Scientist: The target is a putative periplasmic or secreted lipoprotein from bacteria: MPKRYTSRELIKLAEEYGWELVSVKGDHHNFKHQESRFVVTIVHPQKDVPIGRAVNTVKKIKLEVK

The starting nanobody, numbered sequentially along its chain, is: QVQLQESGGGLVQAGGSLRLSCAASERLFGSAAMGWFRQGPGKEREFAAAISRNGGSTYYADSVKGRFTISRDNDKNTVYLQMNSLKPDDTAVYYCAATYSRSSSSLFNPDYYIYWGQGTQVTVSS

Predicted structure:
Amino acid sequence: MPKRYTSRELIKLAEEYGWELVSVKGDHHNFKHQESRFVVTIVHPQKDVPIGRAVNTVKKIKLEVK
Amino acid sequence: QVQLQESGGGLVQAGGSLRLSCAASERLFGSAAMGWFRQGPGKEREFAAAISRNGGSTYYADSVKGRFTISRDNDKNTVYLQMNSLKPDDTAVYYCAATYSRSSSSLFNPDYYIYWGQGTQVTVSS
Repeated sequence: MPKRYTSRELIKLAEEYGWELVSVKGDHHNFKHQESRFVVTIVHPQKDVPIGRAVNTVKKIKLEVK
Repeated sequence: QVQLQESGGGLVQAGGSLRLSCAASERLFGSAAMGWFRQGPGKEREFAAAISRNGGSTYYADSVKGRFTISRDNDKNTVYLQMNSLKPDDTAVYYCAATYSRSSSSLFNPDYYIYWGQGTQVTVSS
């Protein structure tokens, strides 16, 4: 079973993997990483991130998606 | 990984003063607004004070206005809570916390805070 994530956990994970906050617009927290073409956007606060979105976000954070 | 560390708590008599410090990592300090929350015996954690990312705005719970002052020192990546005219009701564990939110209303709500210190005890005796 995939781990369920809060938005707080996703933001902490992104920063642990070297993603840097580049803007905050409303609840949308936007992160970039020099080794990735993606912008990772995390809506915060959100106590229970939908599993599909969380899995995709974690893959991007861990640089597992090209 | 420790991103925030409180210090300066202790035992003080009513009417006295204490200054709490919260040291933050350089990355977090430059990106975040900072807040102080407190949890007294048998009580829920409550907002005490907050300061905006750039230090331009300060916010206080009604229960501490006029007695507590929050400030930040960007050279030391440190936020201070100066607590004057302390009362026994100020007895609590004090937590430093950080949020990326830019909304002033979010600063009162602990759910917006991402990083938290471990807390420092303040005990005010009569």

Colleague: The structures and binding effects here are computed predictions, not experimental measurements.

Scientist: The first trial makes R27K in the nanobody's CDR1 and D111N in CDR3. What happens?

Colleague: The variant is a much poorer predicted binder. In the starting design, our baseline, Arg27 forms a salt bridge with the target's Glu15, and Asp111 forms one with its Lys47. Lysine keeps the first charge, while asparagine removes the second. No reliable pose emerges, so the new contacts are unknown.

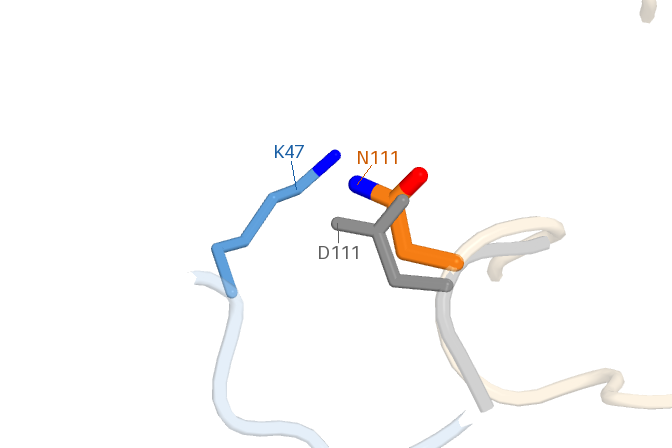
D111N overlaid on the baseline pose near target Lys47, with the old side chain gray, the new one orange and target residues blue. Dashes in these pictures mark polar contacts in a single prediction; the description keeps to bonds found in a majority of the models.

Scientist: What about D111W with Y112T, both in CDR3?

Colleague: That pair is far inferior by the score. The baseline's Tyr112 rests against target Pro45 and hydrogen-bonds through its backbone to His44. Threonine offers less surface, and tryptophan cannot pair ionically with Lys47. Either might unsettle the grip on this target loop, though the pose is too uncertain to tell.

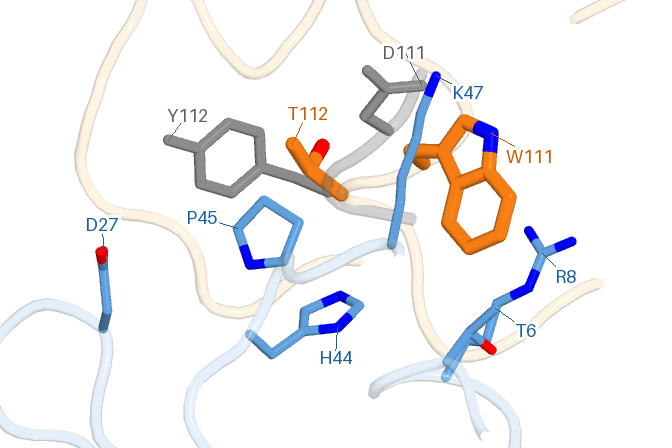
D111W and Y112T near target His44, Pro45 and Lys47.

Scientist: And Y100R with I114A, in the same loop?

Colleague: They give a much poorer predicted binder, with no dependable pose. Tyr100 normally hydrogen-bonds to target Glu15 and lies against it, Leu21 and His29. Ile114 contacts the target's Ile11, Lys12 and His44, with a backbone hydrogen bond to Arg8. Losing both the ring and the branched chain probably strips away important packing.

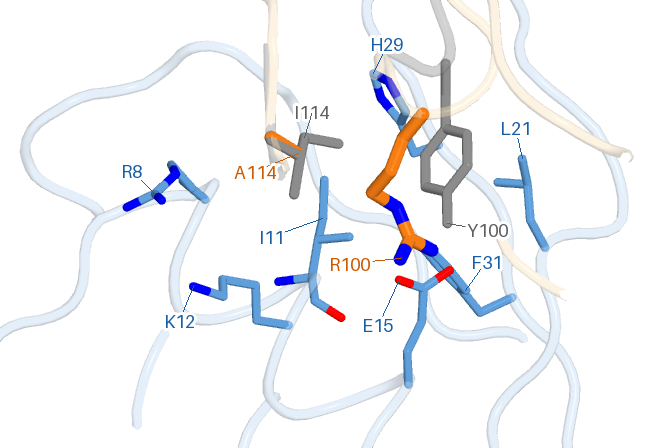
Y100R and I114A overlaid on the baseline pose near target Ile11, Glu15, Leu21 and His29.

Scientist: How does D111Y fare alongside Y112I?

Colleague: By the score it is greatly inferior, and its placement is unresolved. Both residues are sizeable, but neither supplies the charge that met target Lys47, and isoleucine lacks the flat face that met Pro45. Bulk alone seems insufficient.

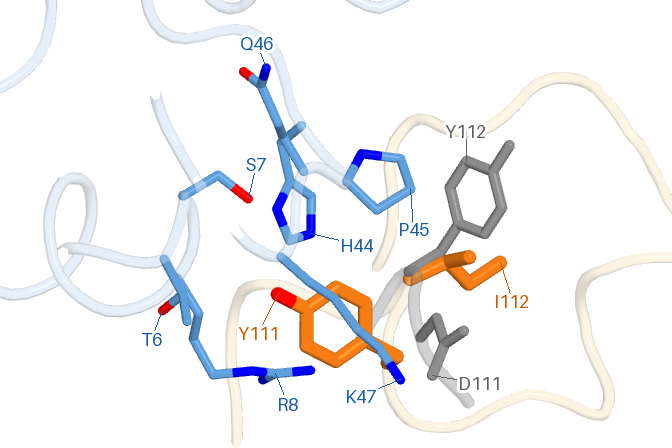
D111Y and Y112I near target His44, Pro45 and Lys47.

Scientist: Next come R53K in CDR2 and R102D in CDR3.

Colleague: This is a better predicted binder, and it becomes the baseline. The contacts don't explain why. Position 53 has no lasting target contact either way, and Asp102 gives up arginine's slight brush with target Val24. The nanobody's Arg27 also stops packing against Glu15, though their salt bridge remains. Less positive charge might suit this lysine-rich target.

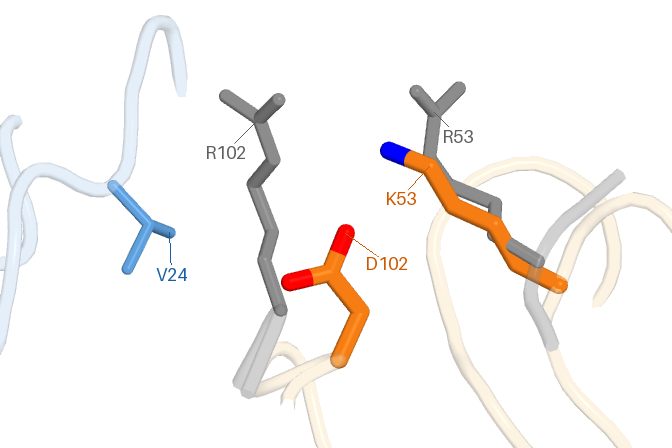
R102D and R53K, with target Val24.

Scientist: From there, what do D111S and I114V do?

Colleague: They make it a far poorer predicted binder. Ser111 loses the salt bridge to target Lys47 and only grazes His44 and Pro45. Val114 keeps the backbone bond to Arg8 and the packing with Ile11 and His44, but no longer reaches Lys12. Either loss could contribute.

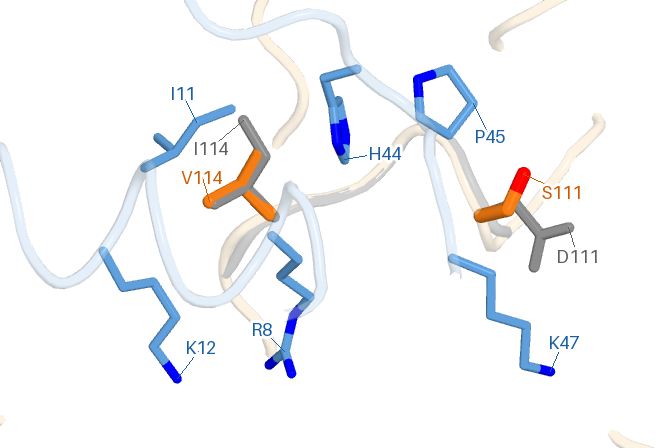
I114V and D111S near target Arg8, Ile11, Lys12, His44 and Lys47.

Scientist: What about S31N and A32S in CDR1?

Colleague: The result is superior by the score, so both are carried forward. Asn31 now sits against Leu21 on a target strand, where serine made no consistent contact. Position 32 stays uninvolved with the target. Asparagine's longer reach may help, but the two substitutions aren't separated.

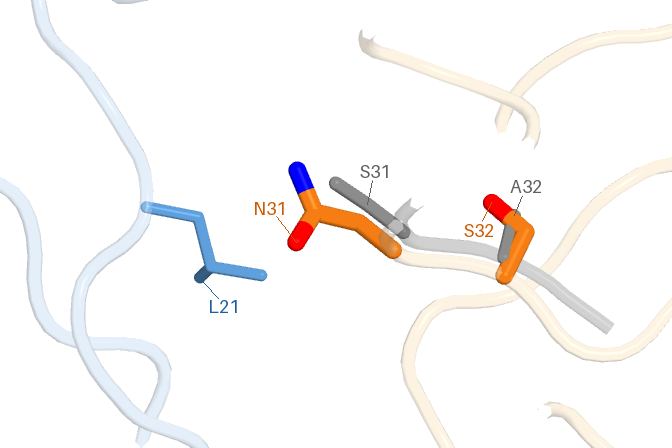
S31N and A32S, with target Leu21.

Scientist: Suppose that baseline takes N31D, plus Y115W in CDR3.

Colleague: It becomes a much poorer predicted binder, without a trustworthy pose. Tyr115 lies along Lys12 and Glu15 of the target helix and hydrogen-bonds to Glu15. Tryptophan is larger and lacks the hydroxyl, while Asp31 could put a charge beside the hydrophobic Leu21. Both are plausible costs.

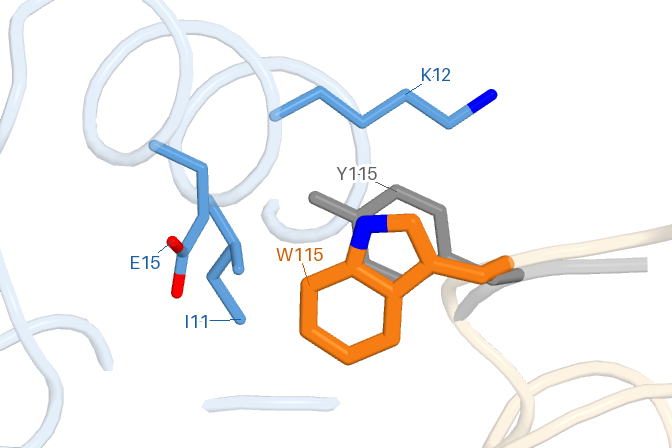
Y115W near target Ile11, Lys12 and Glu15.

Scientist: And I114V together with Y115M?

Colleague: Far inferior by the score. The baseline's Ile114 now packs only with target Ile11 and His44, and valine would shorten that side chain. Methionine cannot reproduce Tyr115's hydroxyl bond to Glu15. The hold on the helix may suffer, but no firm pose is available to show it.

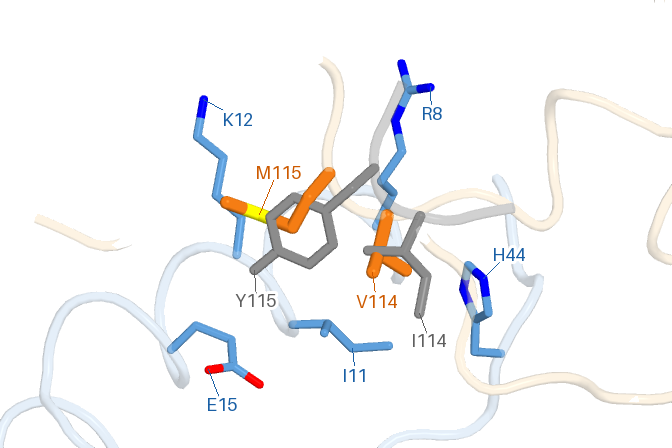
I114V and Y115M near target Arg8, Ile11, Lys12, Glu15 and His44.

Scientist: What comes of N31A with D102R?

Colleague: A much poorer predicted binder, in a shifted pose. Ala31 loses the contact with target Leu21, and the restored Arg102 only skims Val24. This alters a position from each earlier gain, so the cost can't be assigned to one.

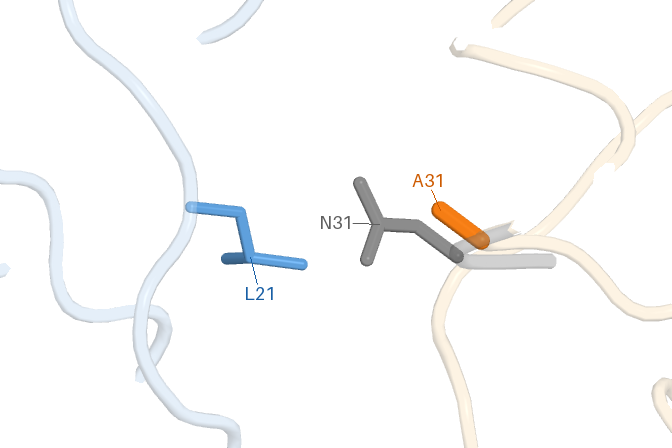
N31A, with target Leu21.

Scientist: How about R27H and Y100W?

Colleague: The score rates that variant greatly inferior, and its pose is uncertain. Both original residues engage target Glu15. Histidine is shorter than arginine and mostly uncharged, so it is unlikely to keep the salt bridge. Tryptophan stays aromatic but may not fit tyrosine's place against Leu21 and His29.

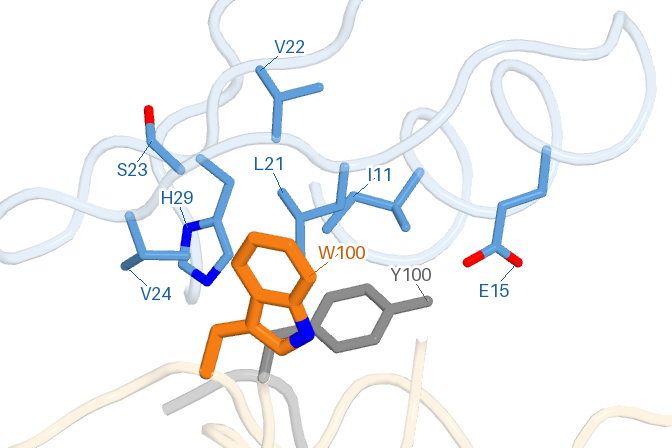
Y100W near target Glu15, Leu21 and His29.

Scientist: What if the pair is Y100F and Y115K?

Colleague: That is a far poorer predicted binder, again with no credible pose. The two tyrosines each hydrogen-bond to target Glu15, and both hydroxyls are gone. Lysine could in principle pair with glutamate, but it might also be repelled by the target's Lys12.

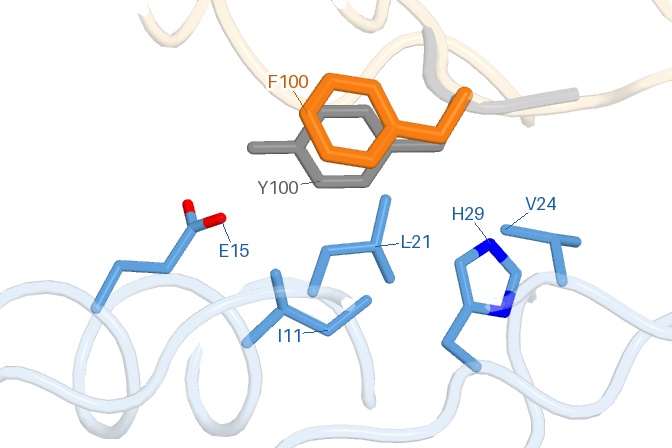
Y100F overlaid on the baseline pose near target Glu15, Leu21 and His29.

Scientist: And S32A combined with D102R?

Colleague: It is inferior by the score, by a wide margin. Neither position holds a stable target contact before or after, yet the nanobody's Asn31 comes away from target Leu21, so the effect may be indirect. Both returns to Arg102 fare badly, which hints that aspartate is preferable.

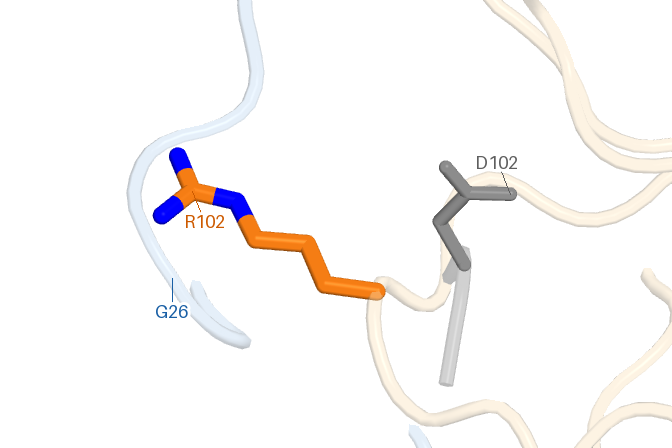
D102R near target Gly26, with the baseline binder overlaid on the new pose.

Scientist: What happens with N54S in CDR2 and S101E in CDR3?

Colleague: The design is a much poorer predicted binder, even though Glu101 gains a hydrogen bond to target His29, which serine hardly touched. Position 54 has no persistent contact in either form. The new negative charge may be unwelcome near the target's Asp27, though N54S could also matter.

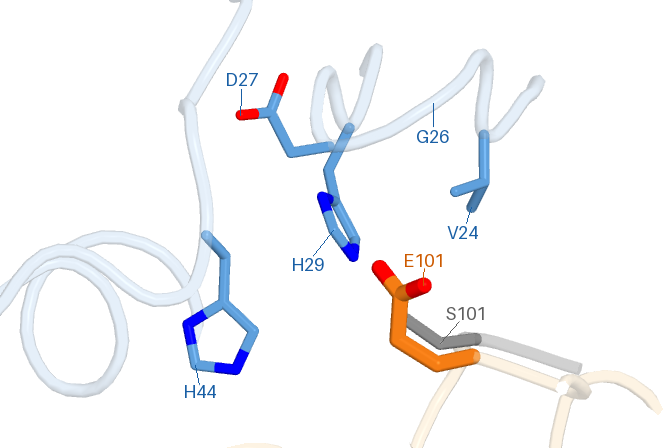
S101E near target Gly26, Asp27, His29 and His44.

Scientist: Next is Y100A with I114Y.

Colleague: That one is far inferior by the score and cannot be placed with confidence. Alanine removes the ring that met target Glu15, Leu21 and His29. A tyrosine at 114 may be too large for isoleucine's spot against Ile11 and His44.

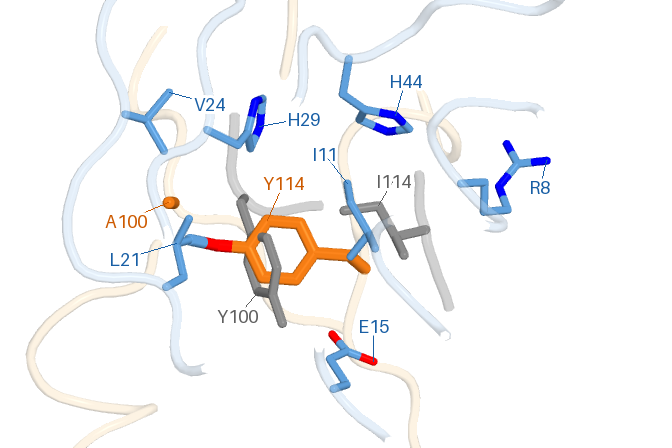
I114Y and Y100A near target Ile11, Glu15, Leu21, His29 and His44.

Scientist: What about K53R and S101Q?

Colleague: They yield a better predicted binder, the new baseline. Gln101 hydrogen-bonds to the target's Asp27 and to the backbones of Gly26 and His44, and it packs against His29. Glutamine matches glutamate in size, but it is neutral and can donate hydrogen bonds, which probably suits these loops. Position 53 still makes no regular contact, so Gln101 is the likelier contributor, though it isn't tested alone.

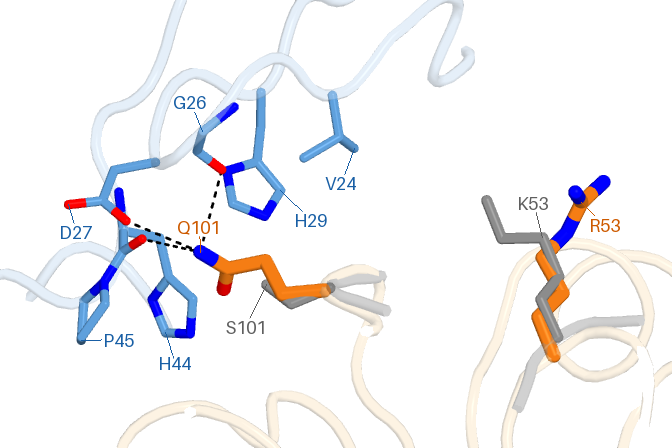
S101Q and K53R, with target Gly26, Asp27, His29 and His44.

Scientist: And N31D with Y100F on that baseline?

Colleague: The variant is a far poorer predicted binder, and no convincing pose is found. Phenylalanine keeps the ring but lacks the hydroxyl for target Glu15, and aspartate adds charge where Asn31 met Leu21. Even such similar shapes may need the right polar groups.

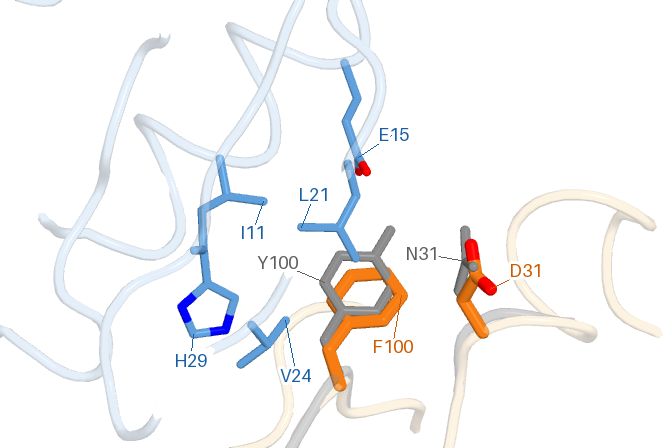
Y100F and N31D overlaid on the baseline pose near target Glu15, Leu21 and His29.

Scientist: Which design is best overall?

Colleague: The one carrying S31N, A32S, S101Q and R102D, with position 53 back to arginine. It is a far better predicted binder than the start, with a confidently modelled interface.

Its sequence is: QVQLQESGGGLVQAGGSLRLSCAASERLFGNSAMGWFRQGPGKEREFAAAISRNGGSTYYADSVKGRFTISRDNDKNTVYLQMNSLKPDDTAVYYCAATYQDSSSSLFNPDYYIYWGQGTQVTVSS

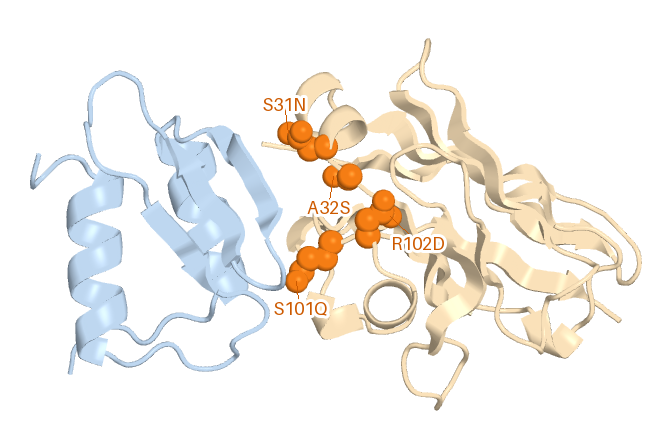
The final complex, with the target pale blue, the binder pale orange and side chains that differ from the start shown as orange spheres.

Scientist: So what does this target want from a binder?

Colleague: The predictions favor surrounding the target's Glu15 with a positive charge from Arg27 and hydrogen bonds from Tyr100 and Tyr115, whose rings also provide packing. They favor isoleucine at 114 against target Ile11 and His44, and tyrosine at 112 against Pro45. The gains come with neutral amides, Asn31 beside target Leu21 and Gln101 reaching the target's loops, and with Ser32 and Asp102, which make no steady contact. Asp111 seems worth keeping too, although its salt bridge is not among the final contacts.

They argue against acids at 31 or 101, arginine at 102, and replacing those tyrosines or Ile114, even with close relatives. Since every substitution comes paired with another, these preferences for single positions remain inferences.